Client: The target is a Uma2 family endonuclease from Chloroflexota.

Target sequence: MDRAAVLDVVSEYEQEWGKPMPSLNHSLAQSALIVELSRKYGDEYTILSELTLEMYPAATPDVAIYPRLSPNWLRDEIRKTQPPLLVVEIISPSQSVDELIPKIERYFEMGVRSCWLVQPPLQQIAVFTPEMQPEVFTRGPVQDPASGFSVNIEDIFKG

Starting minibinder: MPDDPNLDPDSPAGKAQARRKMRRRIKRFLLREAMKTYNRAVSSGSITPEEAAELMAAIKRNVLQ

Modelled complex:
């Protein structure tokens, strides 16, 4: 199968499902983020994946962090109206930054404190705050004074 | 749409212009950081210049467009 045919399949999946097509590297980075954030912060915070936020248009960040939640398993919330403290967006091979920047702006409009843009091909995390002047980390601890959360880059992108 | 320095920054048109300028700045920043990453990888011998060019093309097509 040539490259053009593979790209067509990825584009069709995203059009049909309205979300990025998963990849191995996207999944590896997401799993590592959830594990490391839960290990460091799971006693006081709830770390979630695939939670849809009630905003316009609706968004489902790859990872979201809330103050510890006490769920009612009999009364579900399909869309969360309260903003998370932190959202993490992991770029897949088919996503465009032109689509992500307006989404980051909307996260801040609803009250999110910071947004991490994770780019697995670059092995880096860019920290966005409401000022929209991101800082990039490629080594050591991510520094995010707006949220207070951190991971070590080497723990996310293990060789 | 070219920037107009005479726009009232508090008008709807002025706010839209400021947002476009901010988005251009962020895209340039992210592209520059990608170039730094792959230039370091070439300098260390981890990838060839040809591989770096292909990775940058993929970034531009799928991430920064």
């Amino acid at each position: 199968m040539d490259r053009a045919a593979v790209l067509d399949v990825v584009s069709e999946y995203e059009q049909e499902w309205g979300k990025p097509m998963p990849s191995l590297n996207h999944s590896l980075a997401q799993s590592a983020l959830i594990v490391e954030l839960s290990r460091k912060y799971g006693d006081e915070y709830t770390i979630l994946s695939e939670l849809t936020l009630e905003m316009y248009p609706a968004a489902t960040p790859d990872v979201a962090i809330y103050p510890r939640l006490s769920p009612n398993w009999l009364r579900d919330e399909i869309r969360k109206t309260q903003p998370p403290l932190l959202v993490v967006e992991i770029i897949s091979p088919s996503q465009s930054v032109d689509e992500l920047i307006p989404k980051i702006e909307r996260y801040f409009e609803m009250g999110v404190r910071s947004c991490w843009l994770v780019q697995p091909p670059l092995q880096q995390i860019a920290v966005f705050t409401p000022e929209m002047q991101p800082e990039v980390f490629t080594r050591g601890p991510v520094q995010d004074p707006a949220s207070g959360f951190s991971v070590n880059i080497e723990d996310i992108f293990k060789g | 749409m070219p920037d107009d320095p005479n726009l009232d920054p508090d008008s709807p048109a002025g706010k839209a212009q400021a947002r476009r300028k901010m988005r251009r700045r962020i895209k340039r920043f992210l592209l520059r950081e990608a170039m730094k990453t792959y230039n370091r990888a070439v300098s260390s011998g981890s990838i060839t210049p040809e591989e770096a060019a292909e990775l940058m093309a993929a970034i531009k097509r799928n991430v920064l467009q």

Consultant: Every structure and effect here is computed, and none has been confirmed by experiment.

Client: What does I to V at position 26 of the binder do?

Consultant: The predicted stability of the complex is about the same. I26, in the binder's first helix, rests against the target's I101, F128 and M132. Valine, one carbon smaller, keeps the first two and loses M132, a contact that seems dispensable here. The starting design remains the current lead.

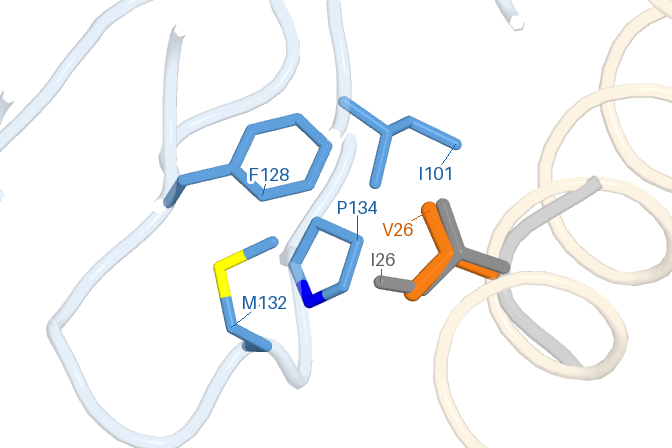
I to V at position 26 beside target I101, F128 and M132, with the old side chain gray, the new one orange and the target blue. In every panel, a dashed line is a polar contact in that particular model; the discussion ignores those that don't recur across predictions.

Client: What about L to K at position 30 together with R to Y at position 40?

Consultant: That variant is predicted to destabilize the complex greatly, and is dropped. In the first helix, L30 lies against target V97, while R40 only grazes target T138. The variant has no reliable placement, so its contacts are unknown. A charge in nonpolar surroundings at position 30 could be costly, but neither substitution can be blamed separately.

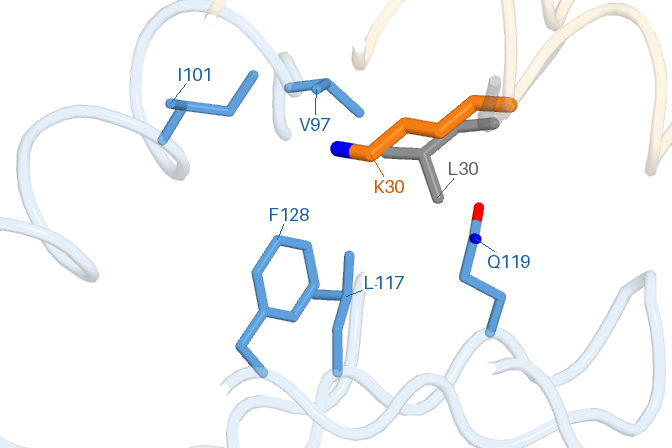
L to K at position 30, overlaid on the earlier design's pose near target V97, L117 and Q119.

Client: And L to Y at position 64?

Consultant: It leaves predicted stability essentially unchanged. Near the end of the second helix, neither residue makes lasting contact with the target, so the ring has little to offer. Binder T37 loses its contact with target L122, at no evident cost. L64 stays.

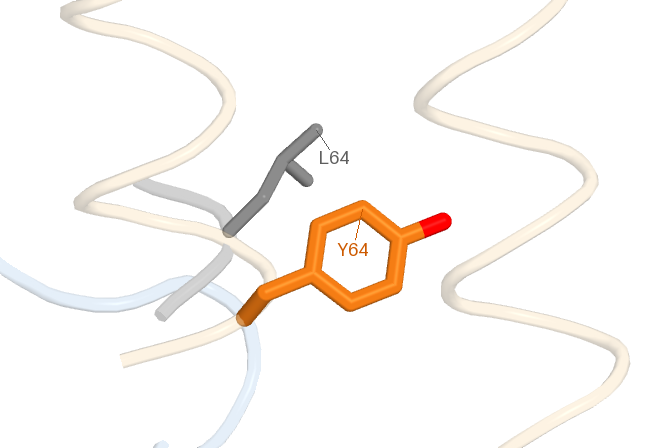
L to Y at position 64, with the old binder overlaid on the new pose and no target residue close enough to draw.

Client: Suppose we combine R to M at position 23 with L to V at position 30.

Consultant: Together they are predicted to destabilize the complex severely, so neither is kept. R23, in the first helix, lies along target I101 and P102 and forms a salt bridge with target E105. Methionine lacks the charge, and valine has less reach than leucine. Either could matter, and the modelled arrangement is too uncertain to show new contacts.

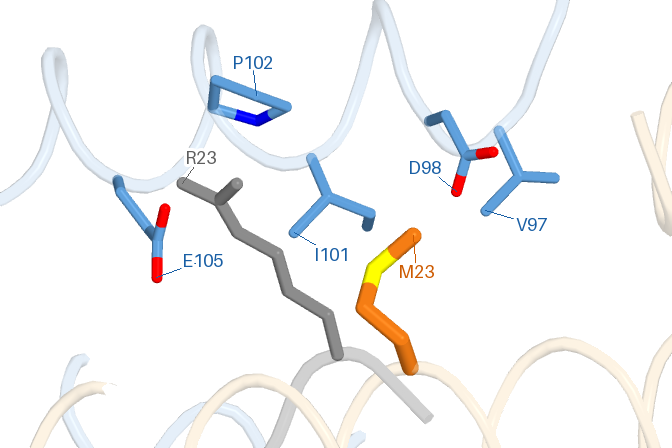
R to M at position 23, from the double variant, near target I101, P102 and E105.

Client: What does R to M at position 23 do alone?

Consultant: This too is predicted to destabilize the complex, though less than the pair. M23 settles against target V97, D98 and I101, giving up P102 and the salt bridge to E105. Nonpolar packing apparently cannot replace a polar partner for that glutamate. The larger loss with the pair suggests that valine at position 30 adds harm. The current lead is unchanged.

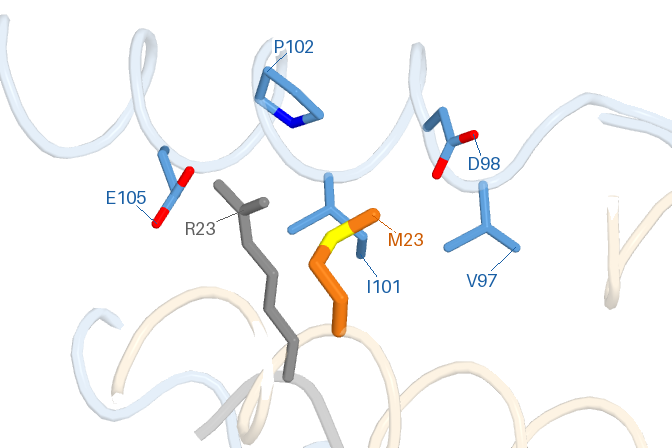
R to M at position 23 among target V97, D98, I101, P102 and E105.

Client: How does N to Q at position 62 fare?

Consultant: It is predicted to stabilize the complex, and this variant becomes the current lead. N62, in the second helix, only brushes Q95 and S96 in a target loop. Q62 leans on target I91 and hydrogen bonds to the backbone of S92 and Q95, while its own backbone bonds to that of target V97. The extra methylene probably brings the amide within reach of the loop.

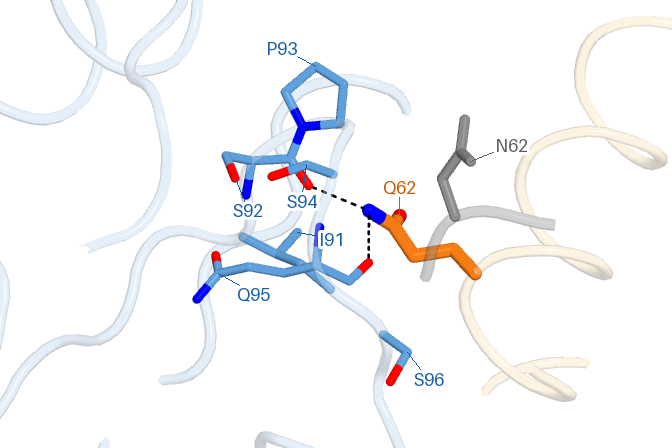
N to Q at position 62 beside the target loop containing I91, S92 and Q95.

Client: What happens with F to H at position 29?

Consultant: The substitution is predicted to destabilize the complex, so F29 stays. From the first helix, its ring covers target P134 and V136. Histidine keeps P134 and hydrogen bonds to its backbone, but loses V136. Elsewhere, binder M22 gains target I101 and binder R23 loses target P102. The smaller, more polar ring probably covers this hydrophobic patch less well.

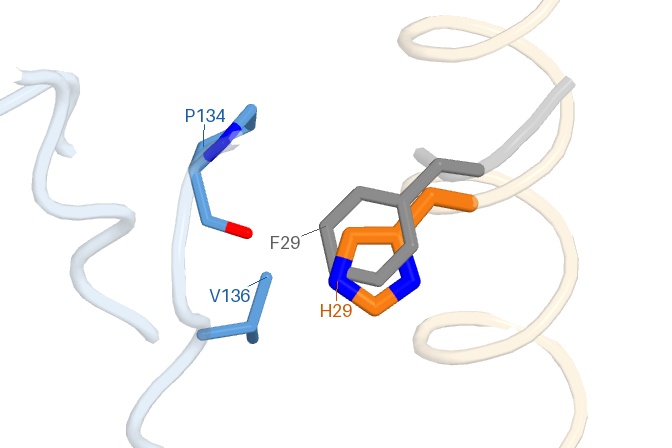
F to H at position 29 near target P134 and V136.

Client: And F to Y at position 29?

Consultant: No real change in stability is predicted. Tyrosine keeps target P134 and V136, adds contact with E135 and hydrogen bonds to the V136 backbone. The six-membered ring seems to be what counts, and the new bond may only repay the cost of taking the hydroxyl out of water. The current lead keeps F29.

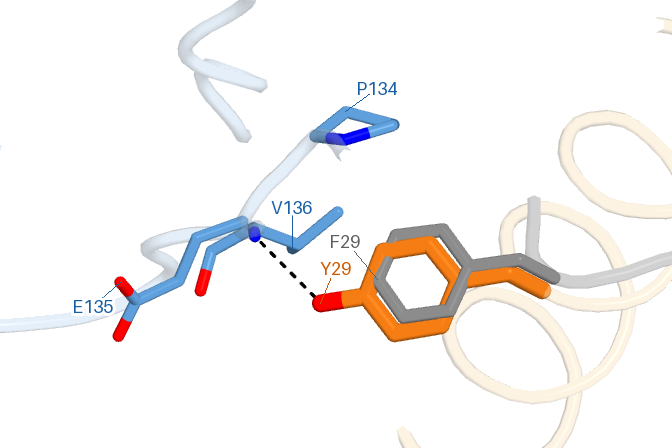
F to Y at position 29 near target P134, E135 and V136.

Client: What about R to H at position 23 with A to K at position 41?

Consultant: The pair is predicted to stabilize the complex, and both join Q62 in the current lead. H23 preserves the packing on target I101 and P102 and meets E105 with a hydrogen bond in place of the salt bridge. Binder R19 now also lies against E105. Farther along the first helix, K41 hydrogen bonds to target Q123, where alanine had no lasting contact. Unlike methionine, histidine still offers E105 a polar partner, but the gain cannot be assigned to either substitution alone.

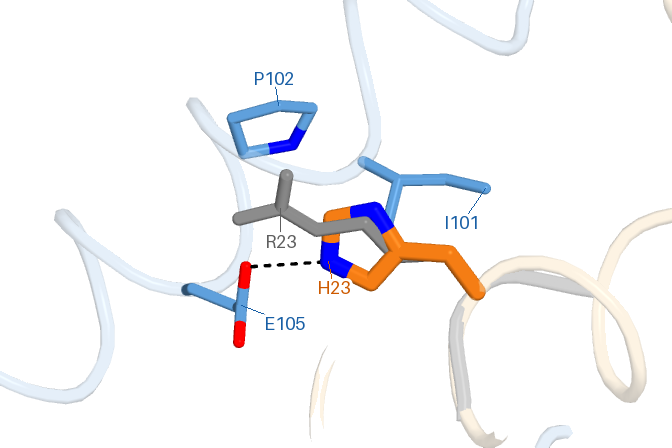
R to H at position 23 near target I101, P102 and E105.

Client: Does R to V at position 61 make a difference?

Consultant: Hardly any to predicted stability. R61, in the second helix, has no persistent target contact, and valine only skims the target's R3. The position seems peripheral, and the substitution is not adopted.

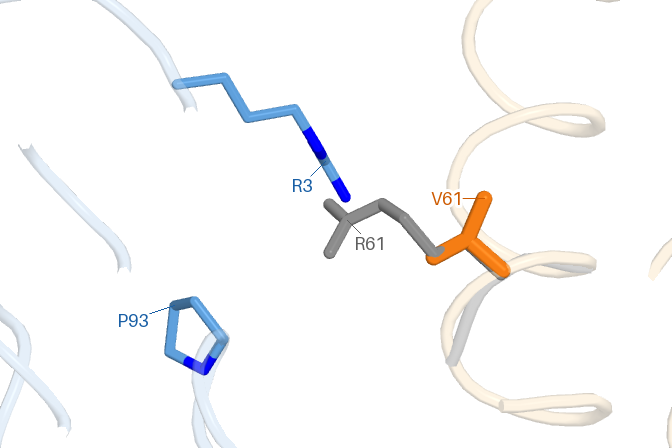
R to V at position 61 with target R3 and P93.

Client: Take K to F at position 41 plus V to I at position 63.

Consultant: The complex is predicted to be about as stable as with the current lead, which stands. F41 gives up the hydrogen bond to target Q123 and lightly touches P121, L122 and Q123. In the second helix, I63 sits against target V97 just as valine does. Either both substitutions are tolerated or their effects cancel.

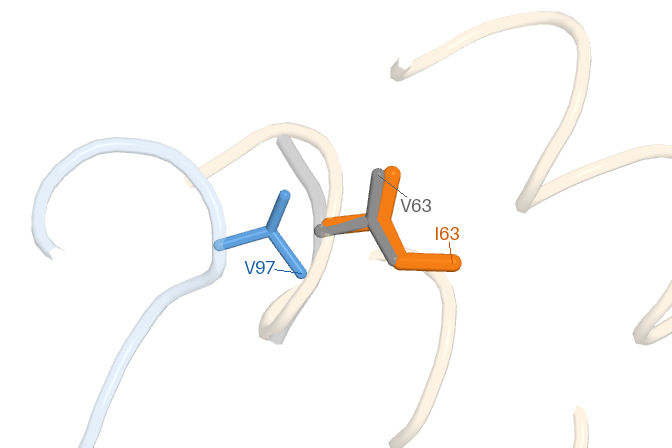
V to I at position 63, from the double variant, beside target V97.

Client: What does K to E at position 41 do?

Consultant: Reversing the charge is predicted to destabilize the complex, so K41 stays. Glutamate loses the bond to target Q123 and finds no stable replacement. Since the phenylalanine variant loses that bond without a net penalty, the negative charge may be the problem, although no contact shows a specific repulsion.

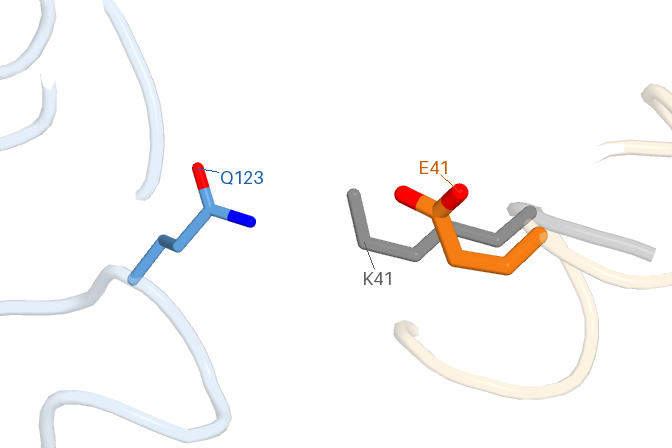
K to E at position 41 near target Q123.

Client: And V to I at position 63 by itself?

Consultant: Predicted stability holds level, and V63 is retained. Both branched hydrophobic side chains meet target V97, and binder I59 picks up target P121 without apparent benefit. This suggests that phenylalanine at position 41 is roughly neutral as well.

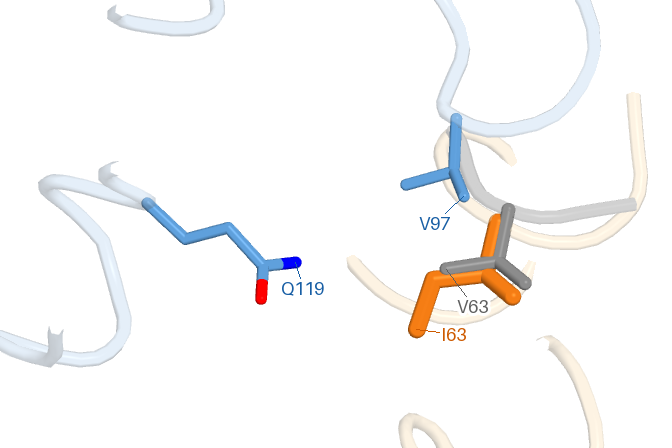
V to I at position 63 with target V97 and Q119.

Client: How about L to I at position 30?

Consultant: It is predicted to destabilize the complex and is set aside. In the current lead, L30 lightly touches target V97, L117, Q119, A126 and V136. Isoleucine presses on V97, while binder I59 loses target L122 and binder Q62 loses target I91, though it gains a bond to the P93 backbone. Binder R61 also comes near the like-charged target R3. Branching close to the backbone may shift how the helices sit, which would fit the valine result too.

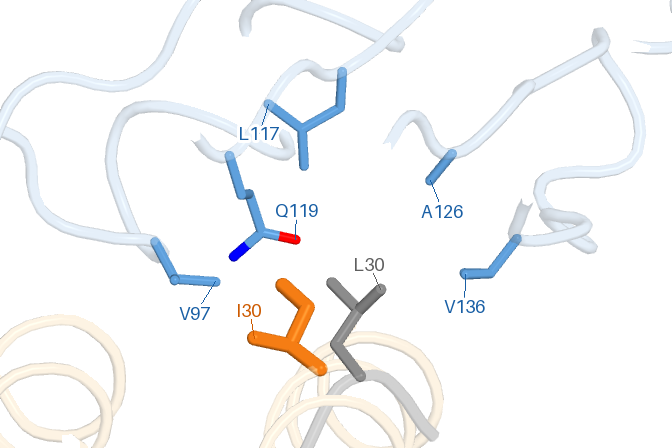
L to I at position 30 among target V97, L117, Q119, A126 and V136.

Client: What comes of E to L at position 33?

Consultant: Leucine there is predicted to destabilize the complex, so E33 remains. Both residues lie against target V136 from the first helix, so that contact does not explain it. Binder M22 gains target I101 and binder T37 bonds to target Q124, but the binder's K41, I59 and Q62 lose Q123, L122 and I91, respectively. The cost may come from this wider rearrangement.

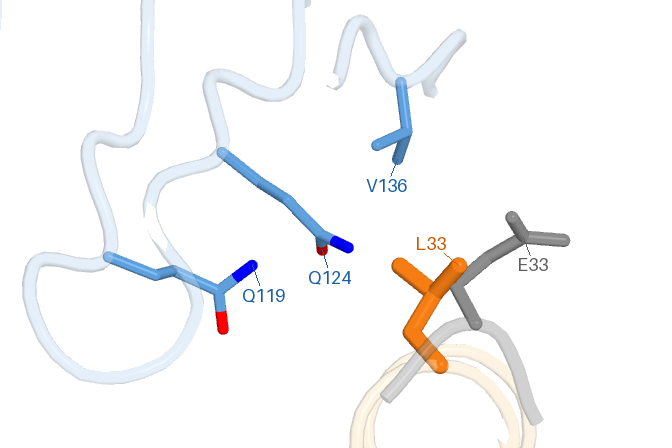
E to L at position 33 near target Q119, Q124 and V136.

Client: And Y to T at position 38?

Consultant: The predicted effect on stability is negligible. Y38, in the first helix, packs against target L122 and hydrogen bonds to the P121 backbone, whereas threonine scarcely reaches L122. Binder K41 also loses its bond. However, binder L55 now meets target P121 and L122, and binder T37 bonds to target Q124, which may compensate. The current lead keeps Y38.

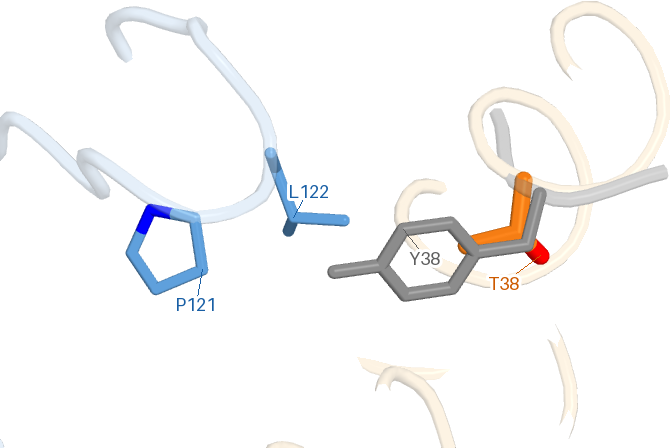
Y to T at position 38 beside target P121 and L122.

Client: What about T to V at position 37 with E to D at position 54?

Consultant: Stability is predicted to stay much as it is, and neither is carried forward. Valine resembles threonine in shape and keeps the contact with target L122. Position 54, in the second helix, has no consistent contact with either acid. Binder K41 again loses target Q123 without a net penalty.

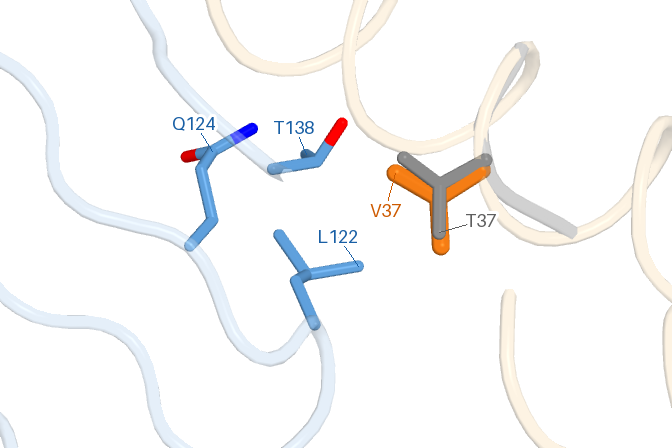
T to V at position 37 near target L122, Q124 and T138.

Client: What does Q to K at position 62 do?

Consultant: Lysine is predicted to destabilize the complex, and Q62 stays. K62 keeps the contacts with target I91, S92, Q95 and V97 and adds a bond to the P93 backbone, so the contacts alone do not account for the loss. A charged group may cost more to pull out of water against this loop than a neutral amide.

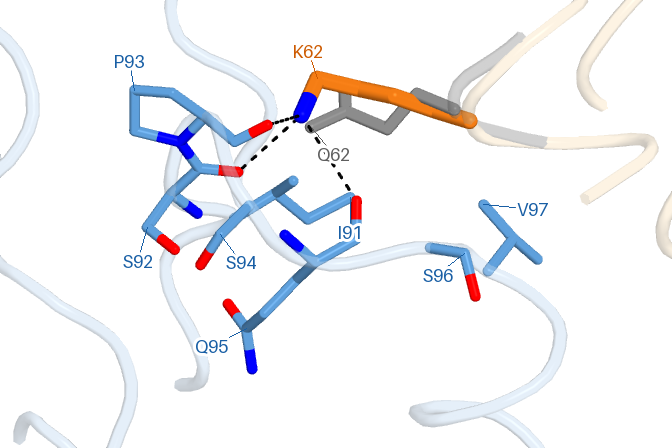
Q to K at position 62 beside the target loop from I91 to V97.

Client: Which design comes out best overall?

Consultant: The current lead, with R to H at position 23, A to K at position 41 and N to Q at position 62. Together they are predicted to stabilize the complex greatly relative to the start, with a confidently modelled interface.

Final sequence: MPDDPNLDPDSPAGKAQARRKMHRRIKRFLLREAMKTYNRKVSSGSITPEEAAELMAAIKRQVLQ

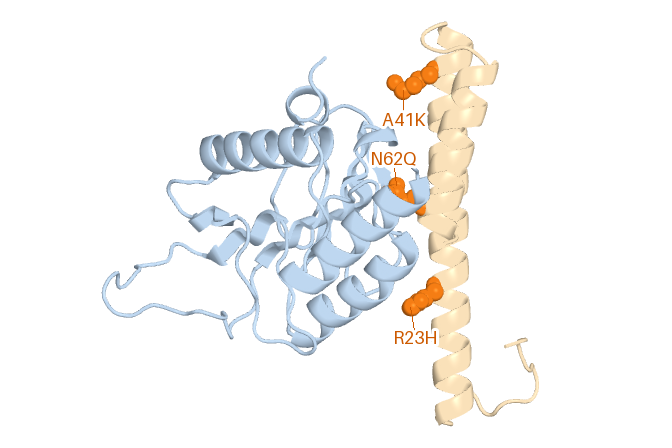
The whole final complex, with the target pale blue, the binder pale orange and side chains that differ from the start as orange spheres.

Client: So what does this target want from a binder?

Consultant: The predictions favor a hydrophobic face with well-placed polar partners. On the binder, that means isoleucine or valine at 26 against target I101 and F128, phenylalanine or tyrosine at 29 over P134 and V136, leucine at 30, and valine or isoleucine at 63 against V97. Binder positions 34, 37, 38 and 59 surround target L122, with some latitude at 37 and 38.

For polar contacts, they favor glutamine at 62 for the target's loop backbone and a hydrogen bond donor at 23 for E105, with histidine at 23 and lysine at 41 beneficial as a pair. Binder R19 and K27 form salt bridges with target E105 and D98, though no variant tests them.

They argue against methionine at 23, histidine at 29, isoleucine and probably valine or lysine at 30, leucine at 33, glutamate at 41 and lysine at 62. Extra contacts alone do not guarantee a more stable predicted complex.